User: What surface does this nanobody cover on its target, a bacterial DUF6883 domain-containing protein?

Target: MKLPNAHLAVVEREKITGYLLNTEHLYGASKARFFSQFGFRSTDWETMVQALREHGQHYEVSRTRETFFGPRFEVDGELNTPDGRAPRVRTVWQLDHGEVAPRLITAYPYRG

Starting nanobody: QVQLQESGGGLVQAGGSLRLSCAASGINIKLYLLAWYRQTPGKQRERIAIIGYKNRAIYVDSVKGRFTISRDDAKNTMYLQMNSLIPEDTAVYYCNLIDEALGGLGQFWGRGTQVTVSS

The predicted pose of the binder on its target:
């Protein structure tokens, strides 16, 4: 199956600038170093938003699980990166109860 | 170092109101789910309210309609407005931050504030 309503997928700016590209984040700094080495930059956060949305739309869901606020979907595949190396990543999305658009929870390297 | 400090507790007569605050330092609350818990003597700590994406809030039935959780990300603070208080609301109240991306590893707790509701 594909990510439900994948064409509506949301990646919030703060998820990029405050977490996935924030080398000072308490738990996310290693993720920020990973994505930055492939050319993503906080000053051009829109490029990363687009790459993550395309990743979520292109590949099939590998795992679904329930949370307090709605189901989560894991999507595995190559991420288009500014430097062209296209590493494999897992994107994790949540469809909150009462919403129609899945939103990005996190992303990280995954070869699964 | 992450610190959460609750304030606004105290003694109040039944039917009264209190507003609890939880001020965070060393962490940006924008990326977290925010929750209030309470604990009465001899019972397990229970989550009574949680606020997440687009300020959507979920409450346990015993406080629904009387309590309101909110956040002010600019002040790095969350709140619990408690109205129509009853003696059964007497408890220690704790604020809690939950990193939804890290599961159980991203939880932080305040030290708690006492709320006492007299008849």
């Amino acid at each position: 199956m594909k990510l439900p309503n994948a064409h509506l997928a949301v990646v919030e700016r703060e998820k990029i600038t405050g977490y996935l590209l924030n080398t000072e984040h308490l738990y996310g700094a290693s993720k920020a170093r990973f994505f930055s080495q492939f050319g993503f930059r906080s000053t051009d956060w829109e490029t990363m938003v687009q790459a993550l949305r395309e990743h979520g739309q292109h590949y099939e869901v590998s795992r679904t699980r329930e949370t307090f606020f709605g189901p989560r979907f894991e999507v595995d595949g190559e991420l288009n990166t500014p430097d062209g190396r296209a590493p494999r990543v897992r994107t994790v999305w949540q469809l909150d109860h009462g919403e129609v658009a899945p939103r990005l929870i996190t992303a990280y390297p995954y070869r699964g | 170092q992450v610190q959460l400090q609750e304030s606004g507790g105290g003694l109040v007569q039944a039917g009264g109101s209190l507003r609890l605050s939880c001020a965070a330092s060393g962490i940006n609350i924008k990326l977290y789910l925010l929750a209030w818990y309470r604990q009465t003597p001899g019972k397990q700590r229970e989550r009574i309210a949680i606020i997440g994406y687009k300020n959507r809030a979920i409450y346990v039935d015993s406080v629904k309609g009387r309590f309101t959780i909110s956040r002010d990300d600019a002040k790095n603070t969350m709140y619990l407005q408690m109205n129509s208080l009853i003696p059964e609301d007497t408890a220690v109240y704790y604020c809690n931050l939950i990193d939804e991306a890290l599961g159980g590893l991203g939880q932080f707790w305040g030290r708690g504030t006492q709320v006492t509701v007299s008849s």

Expert: CDR1 lies against a target helix at Glu14 and Gly18. CDR2 covers target Phe69, Asp96 and Glu99, while CDR3 spans target Tyr19, Leu26, Tyr27, Arg72 and Arg103. Numbering runs sequentially along each chain, without an antibody scheme. All structures and outcomes here are computed, not measured.

User: Call the best design so far the parent. Is the prediction gain, loss or no change for p.Phe108Tyr?

Expert: No change, so the parent stays. In CDR3, Phe108 rests against target Leu26 and Tyr27. Tyrosine keeps only the Tyr27 contact, and its hydroxyl brings no evident benefit.

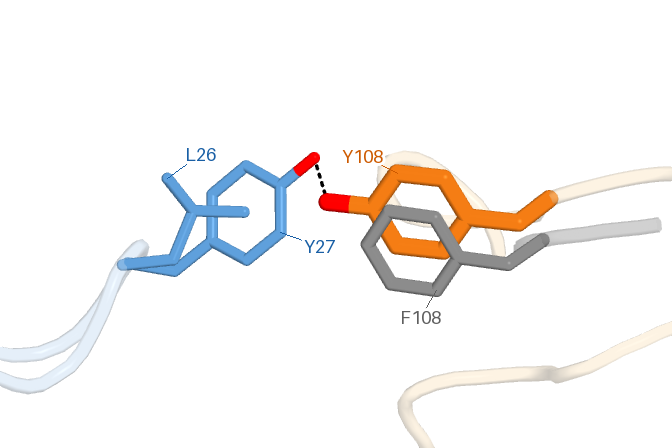
The p.Phe108Tyr swap beside target Leu26 and Tyr27, with the old side chain gray, the new orange and target residues blue. Throughout, dashed lines are the polar contacts of just the one model drawn; the text counts only contacts that most of the models share.

User: Compared with the parent, does p.Tyr53Asp/p.Ile58Asp improve predicted binding?

Expert: No, it declines sharply. In CDR2, Tyr53 lies against target Asp96 and Arg103, and Ile58 against target Phe69. The mutant cannot be placed reliably. Carboxylates plausibly suit neither an acidic neighbour nor an aromatic ring.

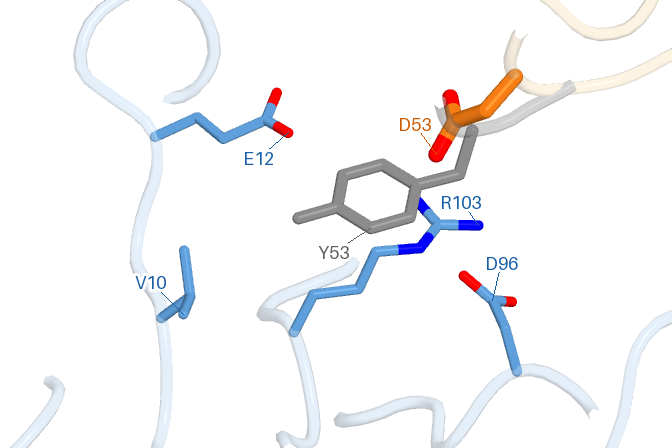
The p.Tyr53Asp swap with target Glu12, Asp96 and Arg103.

User: Should I expect p.Leu31Asn to leave binding intact, or change it?

Expert: Expect a change for the worse. In CDR1, Leu31 packs against target Glu14 and Gly18, whereas polar asparagine only grazes Glu14. Binder Tyr53 also leaves target Asp96. A new salt bridge from binder Glu100 to target Arg72 apparently cannot compensate.

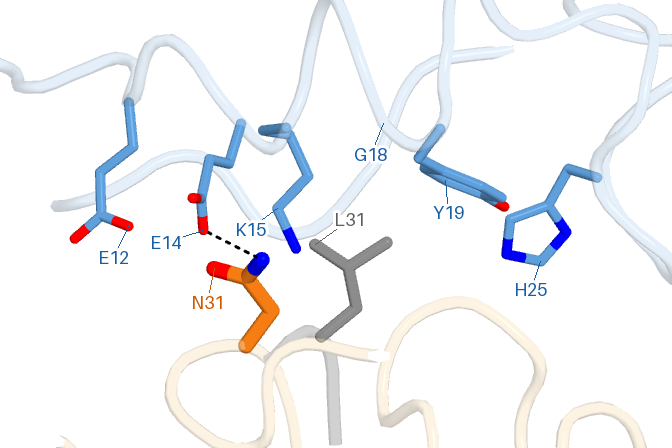
The p.Leu31Asn swap with target Glu14 and Gly18.

User: Gain, loss or no change from p.Leu33Val/p.Gly52Arg?

Expert: A predicted loss. Arg52 reaches target Phe69, which glycine scarcely met, and pairs with target Asp96. However, the shorter Val33 nearly loses Phe69, and binder Tyr53 loses Asp96, so the new contacts may come at the expense of better ones.

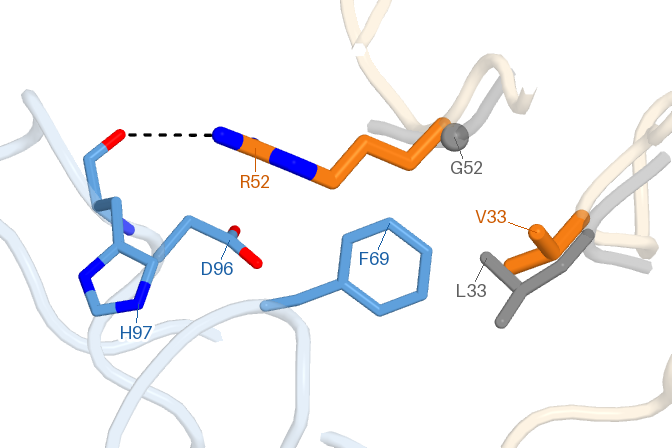
The p.Leu33Val/p.Gly52Arg swaps with target Phe69, Asp96 and His97.

User: Is p.Asn28His/p.Leu102Ile predicted to bind better than the parent?

Expert: No, worse. His28 adds a contact with target Glu14, and Ile102 keeps leucine's contact with target Tyr27. Elsewhere, packing shifts and binder Lys54 and Arg56 lose their salt bridges to target Glu99, which may outweigh the additions.

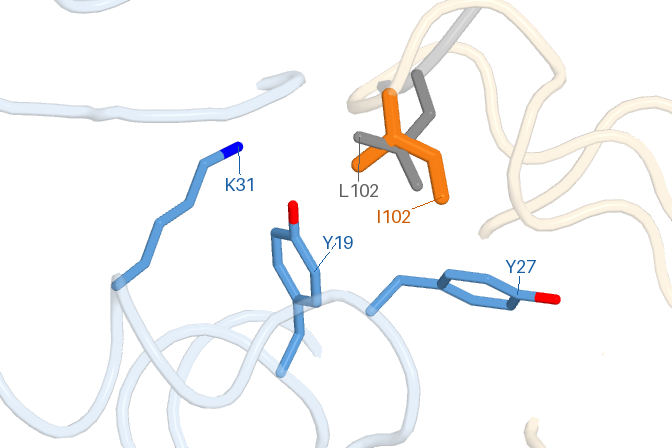
The p.Leu102Ile swap with target Tyr19, Tyr27 and Lys31.

User: Should I expect p.Gly26Ala/p.Tyr53Leu/p.Glu100Ser to change binding?

Expert: Yes, the prediction is far worse, with no dependable placement. Binder Gly26 has no steady contact, but Glu100 forms a salt bridge with target Arg103, a backbone hydrogen bond to Arg72 and packing against Ile105. Losing that charge, the binder's Tyr53 ring, or both could be responsible.

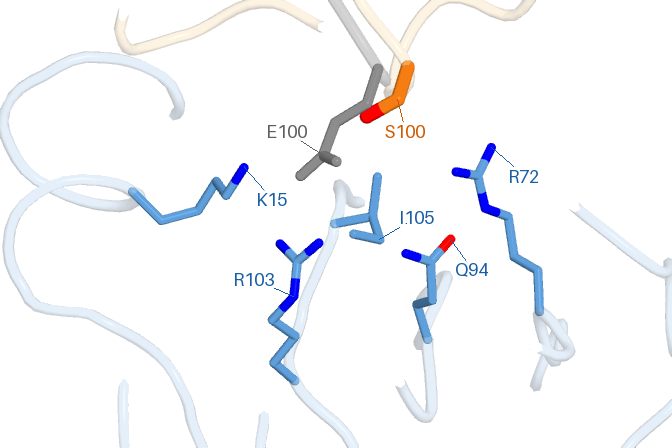
The p.Glu100Ser swap with target Arg72, Arg103 and Ile105.

User: Gain, loss or no change from p.Glu100Gln/p.Leu105Phe/p.Gly106Asn?

Expert: A large predicted loss, leaving the pose uncertain. The parent's Leu105 and Gly106 only brush target Tyr27. Glutamine keeps glutamate's size without its charge, suggesting that the pairing with target Arg103 matters, though the other swaps may contribute.

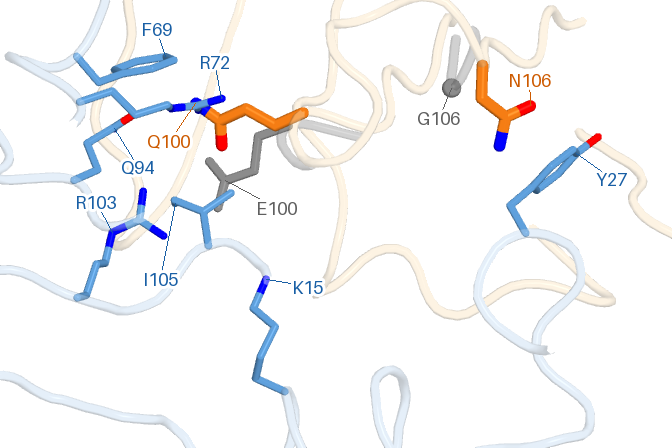
The p.Glu100Gln/p.Gly106Asn swaps with target Tyr27, Arg72 and Arg103.

User: Against the parent, does p.Asp99Leu improve predicted binding?

Expert: Yes, and this mutant becomes the parent. In CDR3, Asp99 hardly reaches target His25 and Tyr27, while leucine settles against target Tyr19 and Tyr27. A nonpolar side chain probably fits those rings better here. Binder Leu105 also gains a backbone hydrogen bond to Tyr27.

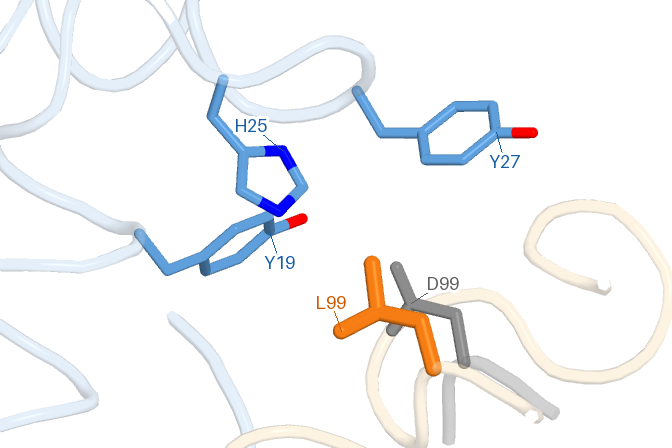
The p.Asp99Leu swap with target Tyr19, His25 and Tyr27.

User: Would p.Lys54Arg/p.Glu100Asp/p.Ala101Thr leave binding intact, or change it?

Expert: Predicted binding falls steeply, and no trustworthy pose emerges. Every charge is preserved, so shape is the likely problem. Aspartate may fall short of target Arg103, threonine may crowd alanine's place against target Tyr19 and Thr106, or arginine may meet target Glu99 differently.

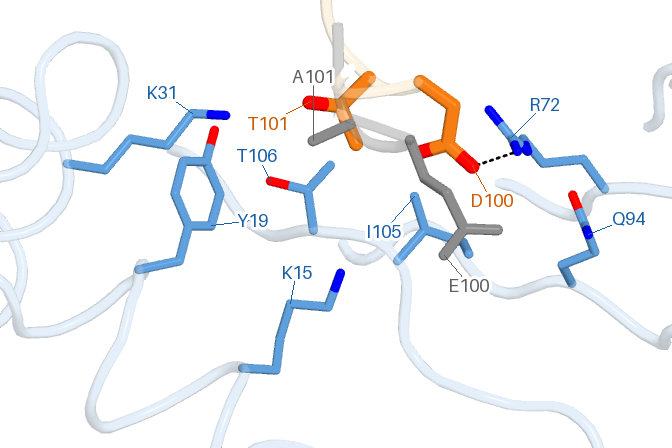
The p.Glu100Asp/p.Ala101Thr swaps with target Tyr19, Arg72 and Thr106.

User: Gain, loss or no change from p.Lys54Arg/p.Leu99Asp/p.Gly104Glu?

Expert: A predicted loss. Arg54 keeps the salt bridge to target Glu99 but not lysine's packing, and binder position 104 makes no lasting contact either way. Asp99 gives up leucine's packing against target Tyr19 and Tyr27, a plausible cause.

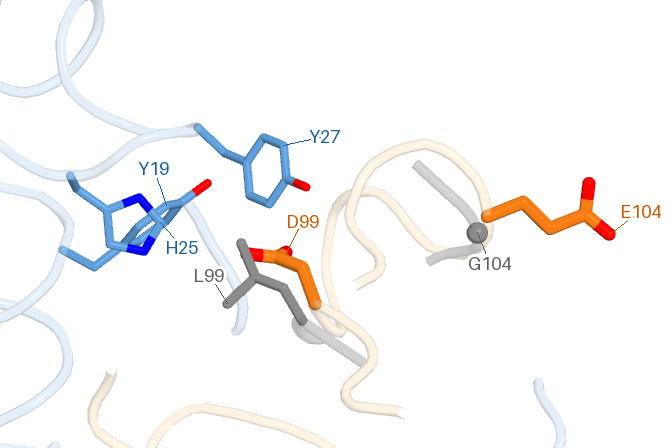
The p.Leu99Asp/p.Gly104Glu swaps with target Tyr19, His25 and Tyr27.

User: Does p.Arg56Asn/p.Leu99Met/p.Glu100Trp improve on the parent's predicted binding?

Expert: No, it declines greatly, with no reliable pose. The swaps remove the charges pairing binder Arg56 with target Glu99 and binder Glu100 with target Arg103, and replace the leucine beside the target tyrosines. Any of these could contribute.

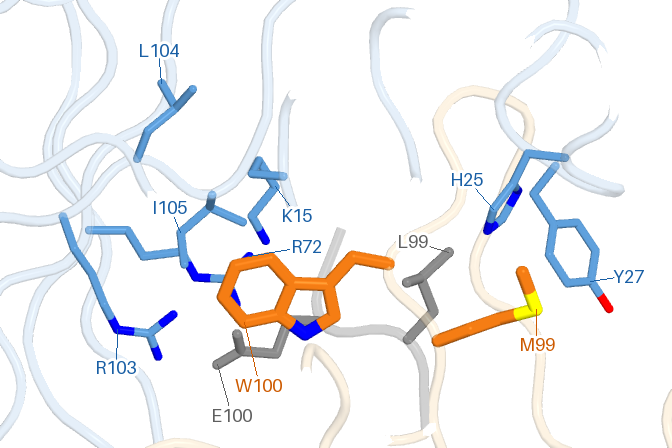
The p.Leu99Met/p.Glu100Trp swaps laid onto the parent's pose, with target Tyr27, Arg72 and Arg103.

User: Should I expect p.Leu31Asn/p.Ile50Phe/p.Leu102Phe to leave binding intact?

Expert: No, expect it to be much worse. The parent's Leu31 meets target Glu14 and Gly18, its Ile50 meets Phe69, and its Leu102 meets Tyr27. Asn31 is already unfavorable alone and the larger rings may add crowding, but the mutant's placement is too uncertain to tell.

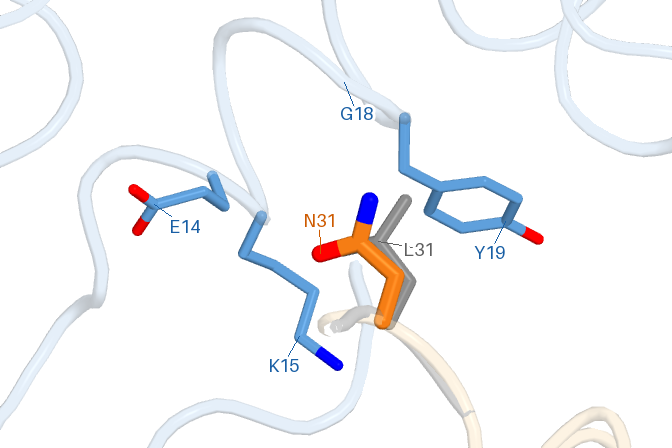
The p.Leu31Asn swap laid onto the parent's pose, with target Glu14 and Gly18.

User: Gain, loss or no change from p.Tyr32Phe/p.Ile50Val/p.Gly106Arg?

Expert: A large predicted loss, without a credible pose. Binder Tyr32 and Gly106 only skim target His25 and Tyr27, respectively, while Ile50 leans on target Phe69. Trimming that contact or inserting a bulky arginine might hurt, but the contacts do not settle it.

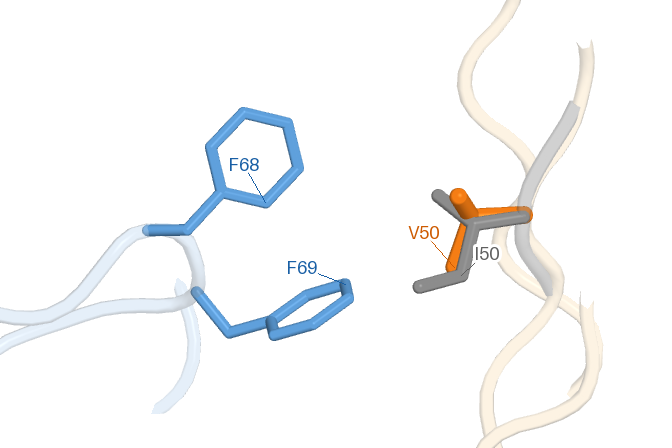
The p.Ile50Val swap laid onto the parent's pose, with target Phe68 and Phe69.

User: Compared with the parent, does p.Ile58Phe/p.Leu105Ala improve predicted binding?

Expert: Yes, and both swaps carry forward. In this parent Ile58 touches target Phe68, whereas phenylalanine engages both Phe68 and Phe69. Ala105 loses the backbone hydrogen bond to target Tyr27. Broader aromatic packing may outweigh that, although neither swap appears alone.

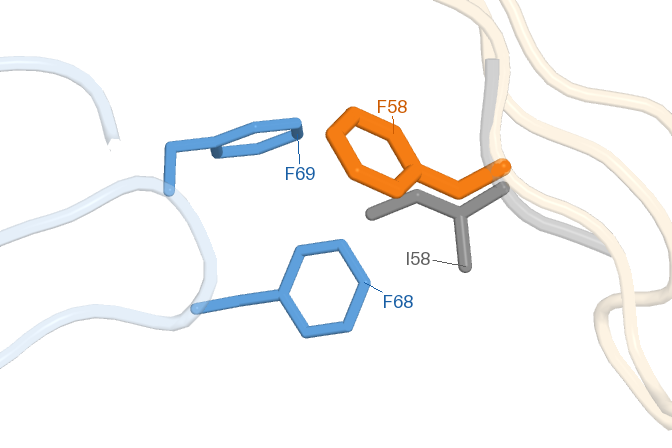
The p.Ile58Phe swap with target Phe68 and Phe69.

User: Would p.Ile50Leu/p.Leu99Asp leave binding intact, or change it?

Expert: The predicted change is for the worse. Leu50 adds target Phe68 to the existing Phe69 contact, but Asp99 again surrenders the packing against target Tyr19 and Tyr27, which probably costs more.

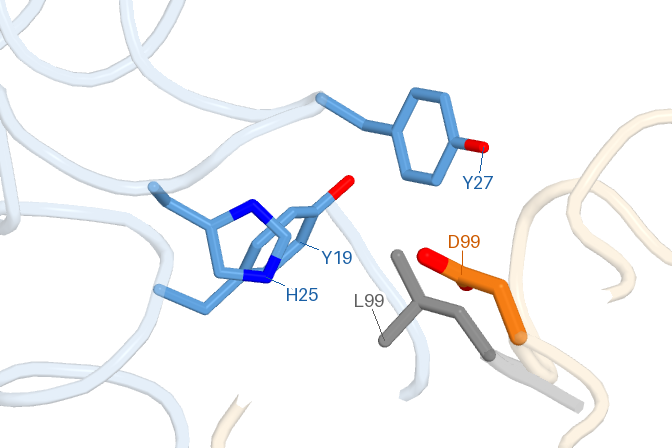
The p.Leu99Asp swap with target Tyr19, His25 and Tyr27.

User: Gain, loss or no change from p.Lys54Arg/p.Leu97Glu/p.Leu99Asp?

Expert: A predicted gain, making this the parent. Binder Leu97 has no steady contact, but Glu97 lies against target Leu26 and Tyr27 and hydrogen-bonds to Tyr27. Asp99 keeps Tyr27 while losing target Tyr19, and Arg54 still pairs with target Glu99.

CDR1 also gains interactions with target Glu14, His25 and Leu26, while binder Ala101 leaves Tyr19 and Leu102 leaves Tyr27. Since the other swaps appear in losing mutants, Glu97 may drive this rearrangement, though no mutant isolates it.

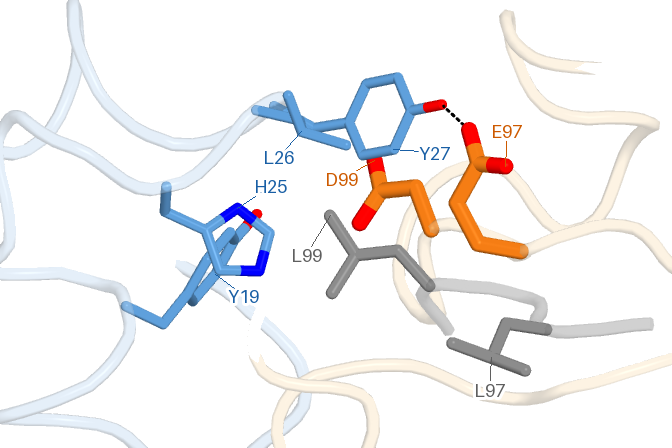
The p.Leu97Glu/p.Leu99Asp swaps with target Tyr19, Leu26 and Tyr27.

User: Is p.Leu102Ile predicted to bind better than this parent?

Expert: No, worse. Neither side chain contacts the target steadily, so direct contacts do not explain it. Binder Tyr53 loses target Glu12, hinting at an indirect effect.

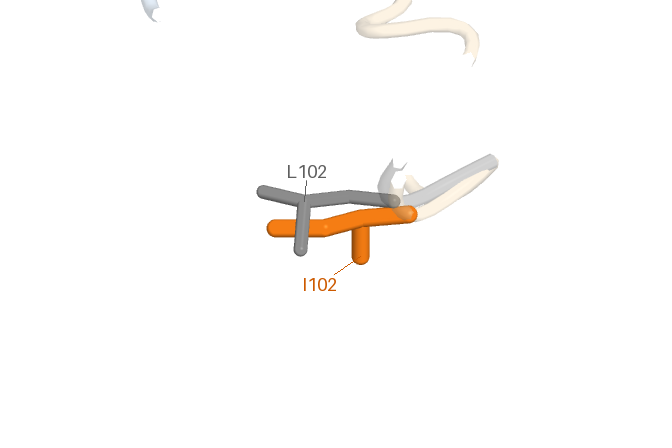
The p.Leu102Ile swap, with no target residue near enough to draw.

User: Should I expect p.Ala101Gly to leave binding intact, or change it?

Expert: Expect a large change for the worse. Glycine keeps the backbone hydrogen bond to target Arg72 but loses alanine's packing against target Thr106, and binder Tyr53 loses target Glu12. The methyl group probably fills a small space and steadies CDR3.

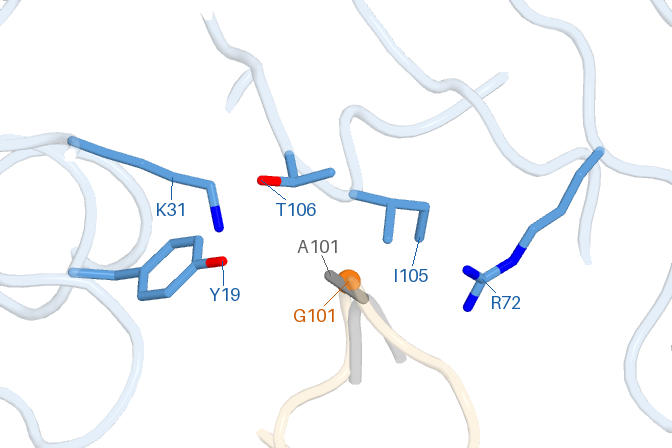
The p.Ala101Gly swap with target Arg72 and Thr106.

User: Gain, loss or no change from p.Ile50Leu/p.Tyr53Asp/p.Leu102Ile?

Expert: A predicted loss. Tyr53's packing against target Glu12, Asp96 and Arg103 gives way to a negative charge near Glu12, which is likely repulsive. Leu50 adds target Phe68, while Ile102 stays out of contact but is unfavorable alone, so the blame may be shared.

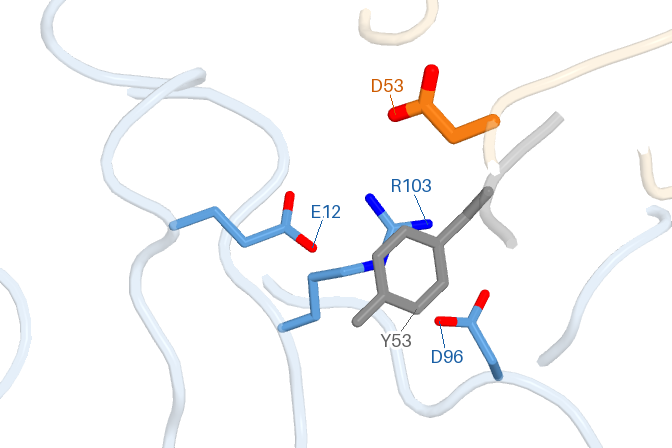
The p.Tyr53Asp swap with target Glu12, Asp96 and Arg103.

User: Which design comes out best overall?

Expert: The one carrying p.Lys54Arg/p.Ile58Phe/p.Leu97Glu/p.Leu105Ala, with binder position 99 back at aspartate. Its interface is confidently modelled, and its predicted binding is far better than the starting nanobody's.

Final nanobody: QVQLQESGGGLVQAGGSLRLSCAASGINIKLYLLAWYRQTPGKQRERIAIIGYRNRAFYVDSVKGRFTISRDDAKNTMYLQMNSLIPEDTAVYYCNEIDEALGGAGQFWGRGTQVTVSS

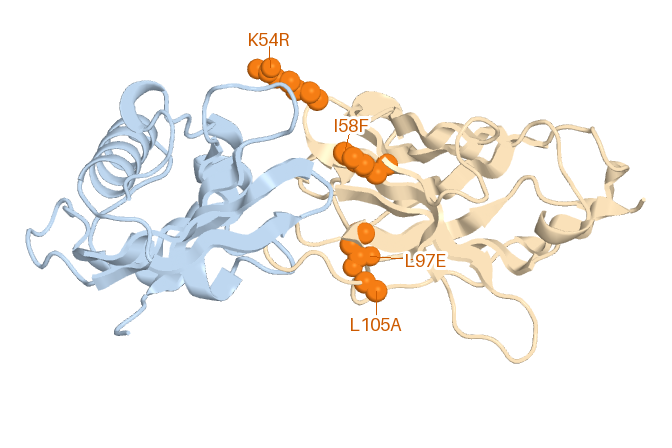
The whole final complex, with the target pale blue, the binder pale orange and side chains that differ from the start as orange spheres.

User: What does this target want from a binder?

Expert: In CDR3, the predictions favor Glu100 reaching target Lys15 and Arg103, and Ala101's methyl against target Thr106. Around target Tyr27, they favor either nonpolar Leu99 or, in the best design, hydrogen-bonding Glu97 alongside Asp99.

In CDR2, they favor Ile50 and aromatic Phe58 at the target's Phe68 and Phe69 patch, Tyr53 across target Glu12, Asp96 and Arg103, and positive side chains at 54 and 56 facing target Glu99. In CDR1, they favor nonpolar Leu31 over target Gly18.

The binder swaps to avoid most clearly are asparagine at 31, glycine at 101 and isoleucine at 102, each unfavorable alone. The predictions also disfavor aspartate at 53 and every replacement tried for Glu100, although those appear only alongside other swaps.